Q: The target is a DNA cytosine methyltransferase from Gammaproteobacteria, possibly a single domain of it: MSKAPVVIDLFCGCGGFGLGAKLAGFDVIAAVDIDATLQSAYARNFPNTKIINGDISLLGESEWNSIILSKKIDGIIGGPPCQGYSRMGHSDVNDPRRSLLRHFFRTVNIIKPKFFVMGNVECTMDEKNVYELKSALKILDADYQVLDPMIIDASDFGAPTRRRRVVVIGFIILT

The starting minibinder is: MLKKFFDVLPKDVLVYILRFIFAFFDQDDLTDKYYSDDFRKLYKKLRKLLSKDVDDYSDDDYKELKELFEEFIKIMKKQ

Backbone model:
Amino acid sequence: MSKAPVVIDLFCGCGGFGLGAKLAGFDVIAAVDIDATLQSAYARNFPNTKIINGDISLLGESEWNSIILSKKIDGIIGGPPCQGYSRMGHSDVNDPRRSLLRHFFRTVNIIKPKFFVMGNVECTMDEKNVYELKSALKILDADYQVLDPMIIDASDFGAPTRRRRVVVIGFIILT
Amino acid sequence: MLKKFFDVLPKDVLVYILRFIFAFFDQDDLTDKYYSDDFRKLYKKLRKLLSKDVDDYSDDDYKELKELFEEFIKIMKKQ
Repeated sequence: MSKAPVVIDLFCGCGGFGLGAKLAGFDVIAAVDIDATLQSAYARNFPNTKIINGDISLLGESEWNSIILSKKIDGIIGGPPCQGYSRMGHSDVNDPRRSLLRHFFRTVNIIKPKFFVMGNVECTMDEKNVYELKSALKILDADYQVLDPMIIDASDFGAPTRRRRVVVIGFIILT
Repeated sequence: MLKKFFDVLPKDVLVYILRFIFAFFDQDDLTDKYYSDDFRKLYKKLRKLLSKDVDDYSDDDYKELKELFEEFIKIMKKQ
């Protein structure tokens, strides 16, 4: 019997990606977002998920080791905003904490899952956002391969209008 | 790149990832004028295959999944 892949939901909000992951059959063991109000809604709908209310830029190797313990993580999902910046990233252009997009991939490098699925409801493929995505992807460990980004034009759950999403799928290559 | 995606990941993990991707579509999107007839036919085949219990997937099912997703990627690039 196949076991459900174990995943972490980054930038989880109130649970849009989490709901999609649950419907797909993933086991979401931890979810991260800085907004405590959105996390309260997430916690009510996902009672078995460890809720982490915090700034992802402050979660390094030791913090993640404490969250994961010895569990093997199959995947990372999440929808970082293309233009989001953490509060800690303003003074150093090389500081990975400047971009939430970069922190997604930095977290991938720390956890080393088999795969990741990154989606952004508000991201467009305009020139600025493409440059930001390409720049952030350079952080990713060379052991990962990334499929060409896909644009999915679909309605959000319960939303009155269609929204474009950029979906980025990556996976680890073991030599 | 797409070949490596299918070759490297465990076959059951691929099913879960694709279920997740296609969870963003609903049935009303299938009737939208913005999607071609080719997309609608493909999506119906994918949805049917992805609804099958992962433990019941044959080698032929995985081959079909790969072919349908490759075609999906081609259609999405034309849009």

A: All the structures and binding effects here are computed predictions, not laboratory measurements.

Q: Is binding diminished when the binder carries Y16->S + R19->M?

A: Yes, it is predicted to be diminished, so the starting design remains the reference. Binder Y16 lies against target P5, G25 and F26; serine keeps only F26 and hydrogen-bonds to the target's A24 backbone. M19 touches A24 as arginine does, while binder D55 loses its hydrogen bonds to target S2. Reduced coverage may matter, but the swaps' effects cannot be separated.

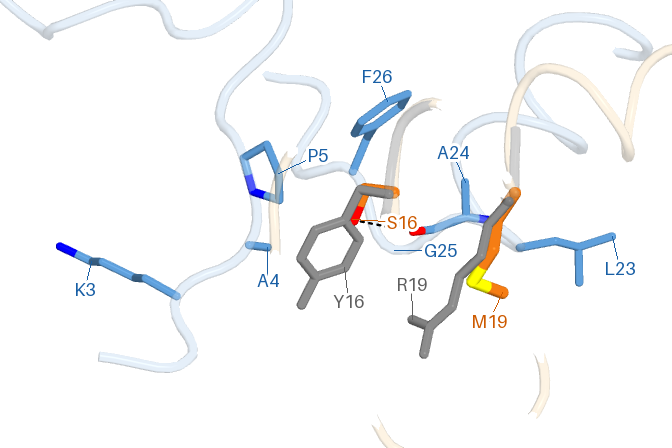
Y16->S + R19->M near target P5, A24, G25 and F26, with old side chains gray, new ones orange and target residues blue. The close-ups each come from a single predicted structure, whose polar contacts are dashed; a bond that most other predictions lack is treated as absent in the text.

Q: Does the I21->V variant gain or lose affinity against the reference?

A: It gains predicted affinity and becomes the reference. Either side chain reaches from the binder's second helix to I169 on a target strand. The smaller valine may fit more comfortably, though the unchanged contact does not explain the gain.

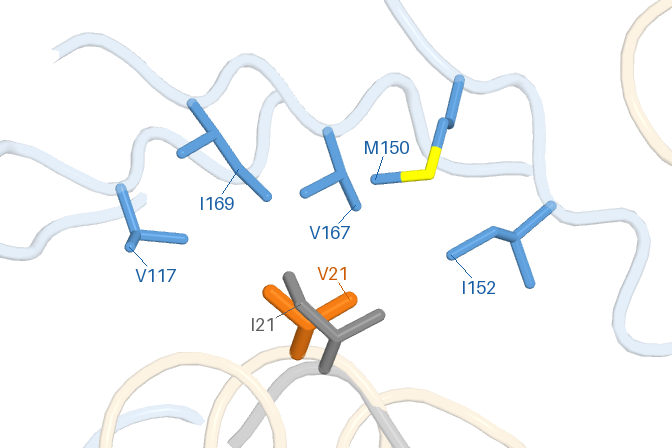
I21->V beside target M150, V167 and I169.

Q: Would F5->V + Y16->F make a stronger or weaker binder?

A: Much weaker, by prediction, with no reliable placement on the target. In the reference, F5 in the first helix covers target L147, I169 and F171, a greasy patch that valine would likely struggle to span. Y16 also loses its hydroxyl, so either swap could be responsible.

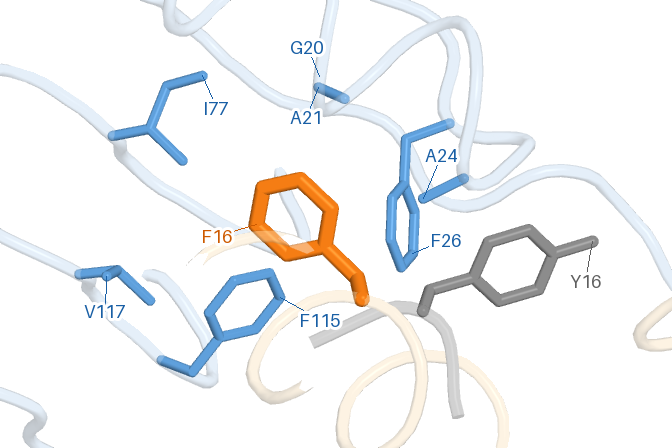
Y16->F with target A24, F26 and F115.

Q: Is L9->Y better, worse or the same for binding?

A: Far worse in the model. L9, in the loop after the binder's first helix, nestles against target K114, F115 and F171. Tyrosine adds hydrogen bonds to the backbone of target K114 and I172 but loses F115, and binder Y16 leaves target A4. The site seems to suit a compact hydrophobe better than a long, polar-tipped ring.

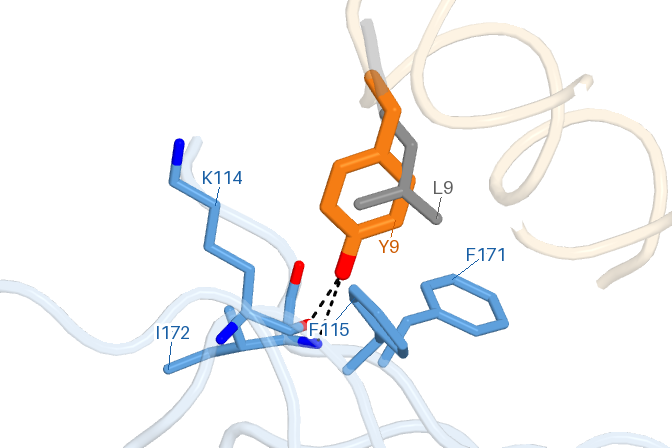
L9->Y among target K114, F115, F171 and I172.

Q: Does the K77->E variant bind less or more avidly?

A: About equally avidly, as modelled, so the reference stands. K77, in the binder's fourth helix, forms a salt bridge with target D148, and glutamate puts like charges together instead. That this costs so little suggests a peripheral pairing, perhaps screened by water.

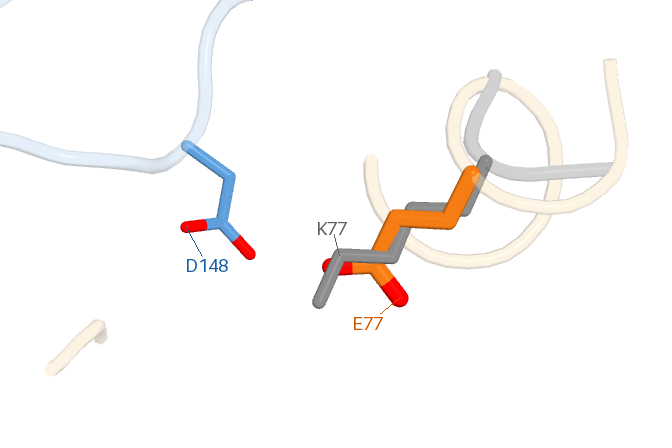
K77->E beside target D148.

Q: Is binding diminished with Y16->D + F25->N?

A: Yes, predicted binding is greatly diminished, and the model cannot settle on a bound arrangement. In the reference, Y16 covers target A4, P5, G25 and F26, and F25 rests on target I152. Short polar groups would plausibly cover these surfaces poorly, though neither swap is tested alone.

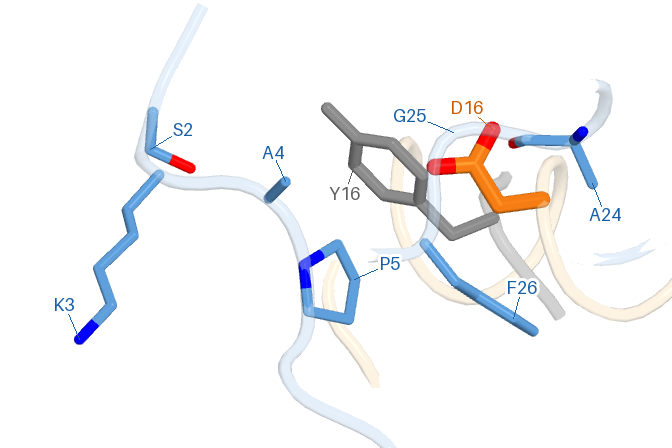
Y16->D near target A4, P5, G25 and F26.

Q: Does I73->V gain or lose affinity?

A: Neither; computed affinity is about conserved, and isoleucine stays. I73 reaches from the fourth helix to target M150, whereas valine makes no lasting contact. That particular touch appears dispensable.

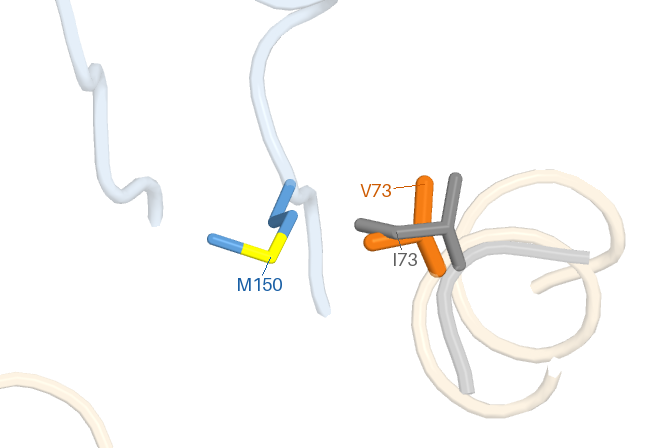
I73->V near target M150.

Q: Would D32->E give a stronger or weaker binder?

A: Neither; the prediction is comparable, and the reference holds. Binder loop residue D32 only grazes target F157, and glutamate finds no regular partner. Elsewhere, binder Q27 gains a hydrogen bond to the target's G16 backbone and binder D28 a salt bridge with target R165, while binder F69 leaves target M150. Position 32 seems marginal to the interface.

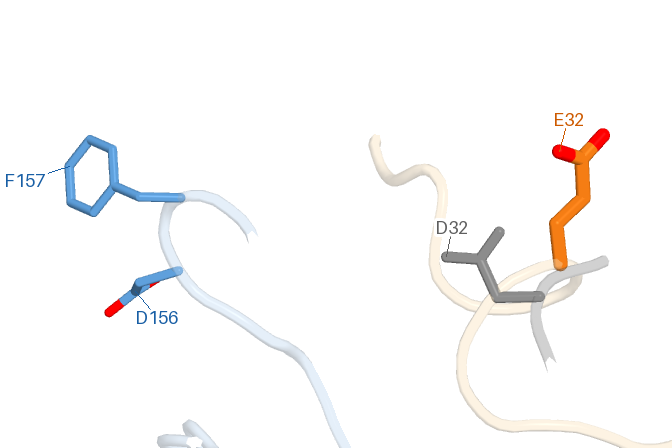
D32->E near target D156 and F157.

Q: Is F20->M + D29->E better, worse or the same?

A: Worse, according to the prediction. Binder F20 fills a hydrophobic pocket formed by target F17, G20, A21, A24, F26, I77 and V117. Methionine keeps much of this and reaches V7, but loses G20 and A24. The binder shifts, its M1 and K4 leaving target F171, and loop position 29 loses a faint touch on target F157. A flexible chain may anchor less well than the ring, though D29->E could contribute.

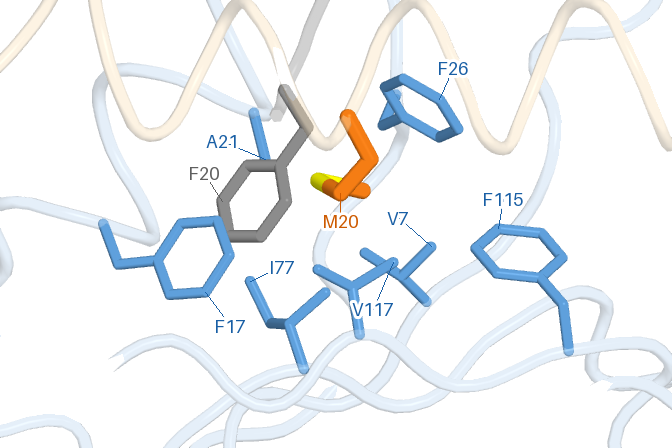
F20->M among target V7, F17, A21, F26, I77 and V117.

Q: Does F20->W + F69->Y bind less or more avidly?

A: Far less avidly in the prediction, which yields no trustworthy complex. Tryptophan may be too large for the pocket F20 occupies. However, F69 in the fourth helix touches target M150, and its added hydroxyl could also be at fault.

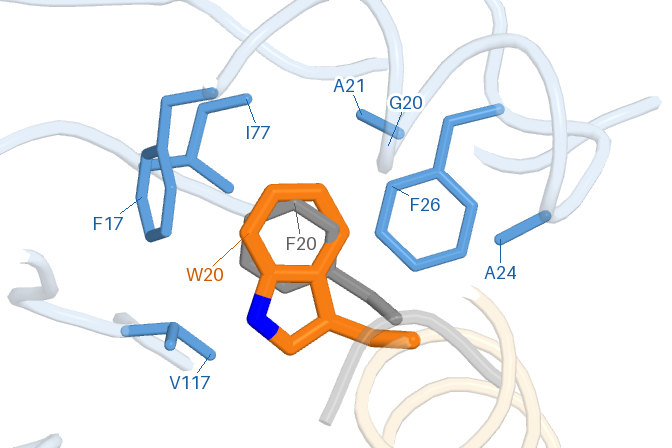
F20->W with target F17, G20, A21, F26, I77 and V117.

Q: Is binding diminished by V8->I?

A: No, it is predicted to be essentially undiminished, and the reference keeps valine. Both residues sit in the first helix against target F171 and I173, so the extra carbon finds no new partner.

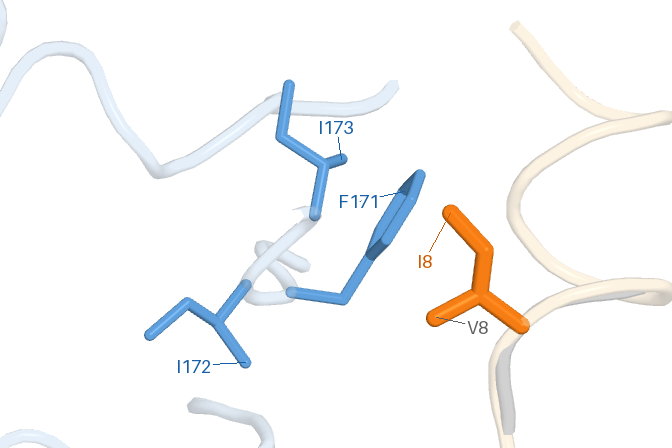
V8->I beside target F171 and I173.

Q: Does K4->L + I73->M gain or lose affinity?

A: It gains affinity in the model, and both swaps enter the reference. Leucine keeps lysine's contact with target F171 and adds I173, while methionine keeps target M150 and extends to D148. Binder I17 also meets target I169, V21 meets target M150, and Q27 hydrogen-bonds to the target's G16 backbone. Broader nonpolar coverage is a plausible cause, but neither swap can take sole credit.

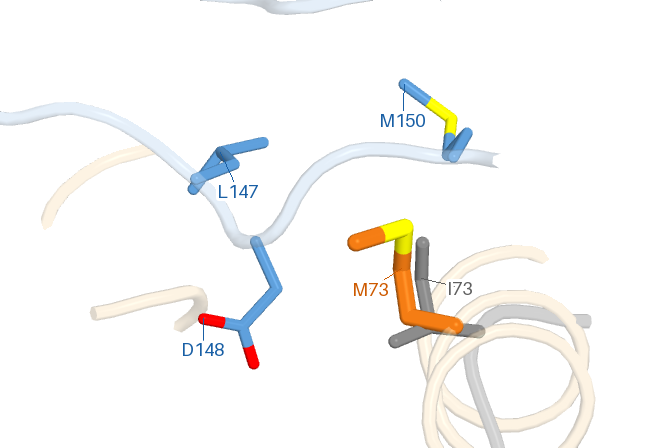
I73->M beside target L147, D148 and M150.

Q: Would F24->D make a stronger or weaker binder?

A: Weaker, as computed. F24, in the second helix, lies among target F17, V121, R165 and V167. Aspartate merely brushes G16 and R165, and neighboring binder residues A23, F25 and Q27 lose contacts too. A nearby arginine apparently cannot make up for the lost ring.

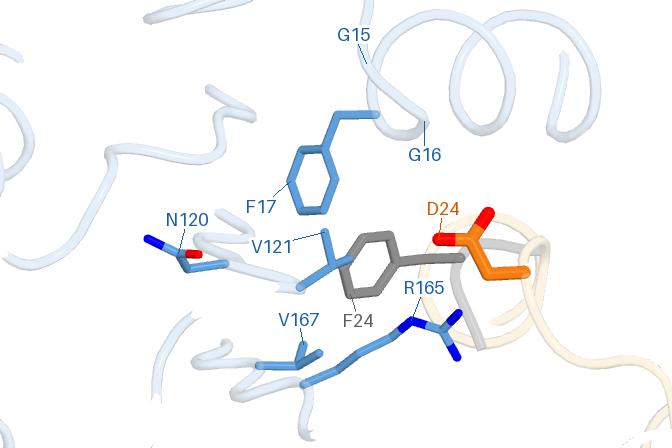
F24->D near target G16, F17, V121, R165 and V167.

Q: Is Y16->R + F25->L better, worse or the same?

A: About the same by prediction, so neither swap is kept. Arginine retains target P5 and F26 and hydrogen-bonds to the backbone of A24 and G25. Leucine retains target I152 and V167, trading M150 for R165. Other contacts come and go. Arginine's long stem and leucine's greasy branch may stand in for the rings, although one swap could be offsetting the other.

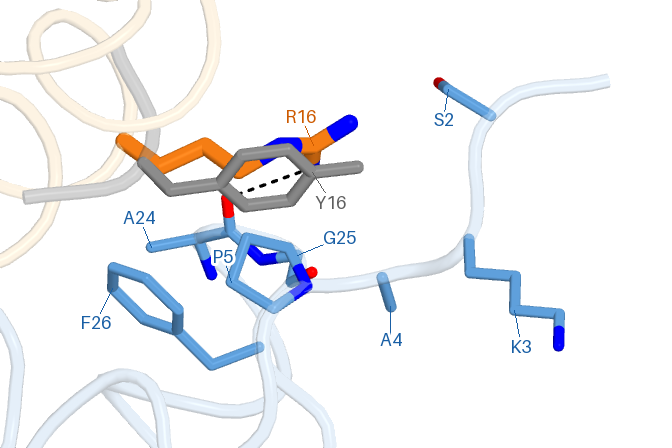
Y16->R near target P5, A24, G25 and F26.

Q: Does F24->Y bind less or more avidly?

A: Its modelled binding is about equally avid, and phenylalanine stays. Tyrosine preserves contact with target F17, R165 and V167, though not V121. Set beside the aspartate result, this suggests that the ring matters and a hydroxyl is tolerated.

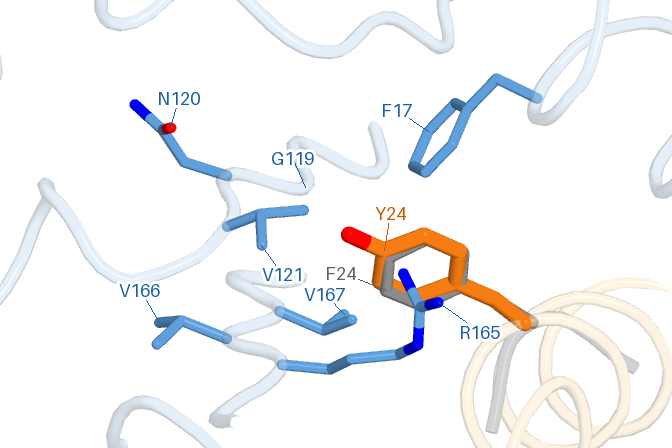
F24->Y among target F17, V121, R165 and V167.

Q: Is binding diminished with M76->F?

A: Yes, the prediction has it diminished. M76 in the fourth helix rests on target M150 and I152. Phenylalanine adds I151, and binder Y34 and Y35 gain contacts, but binder V8, V21 and D28 lose target I173, M150 and A154, respectively. The rigid ring may disturb the fit elsewhere.

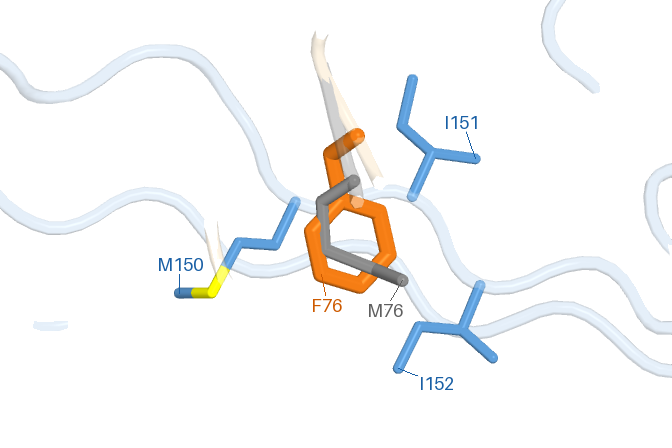
M76->F against target M150, I151 and I152.

Q: Which design is best overall?

A: The one carrying K4->L + I21->V + I73->M, predicted to bind far better than the start, with a confidently modelled interface.

Its sequence is: MLKLFFDVLPKDVLVYILRFVFAFFDQDDLTDKYYSDDFRKLYKKLRKLLSKDVDDYSDDDYKELKELFEEFMKIMKKQ

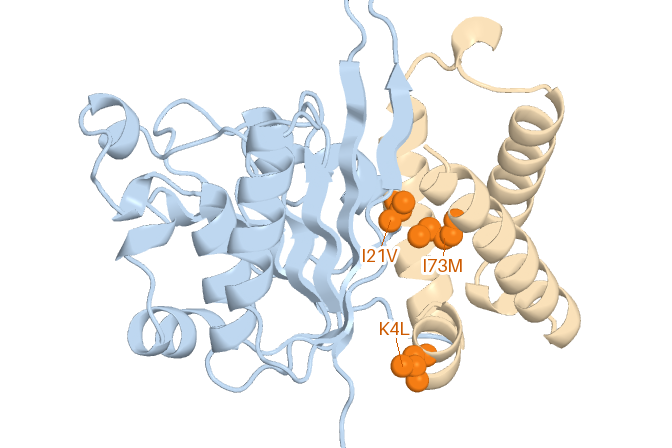
The final complex, with the target pale blue, the binder pale orange and side chains differing from the start as orange spheres.

Q: What does this target want from a binder?

A: The predictions favor a broad, closely fitted hydrophobic face. At its center, binder F20 fills the pocket around target F17, F26 and V117, an aromatic ring at 24 lies by target F17 and R165, and small V21 meets target I169. Binder L4, F5, V8 and L9 cover the patch around target F171, while flexible methionines at 73 and 76 lie on target M150. Paired swaps tentatively favor a large side chain at 16 and a hydrophobe at 25, and keeping phenylalanine at 5 and 20.

The predictions disfavor aspartate at 24, tyrosine at 9 and phenylalanine at 76, even where these bring new contacts. The charge at 77 appears to matter little, so the fit of the nonpolar side chains deserves attention first.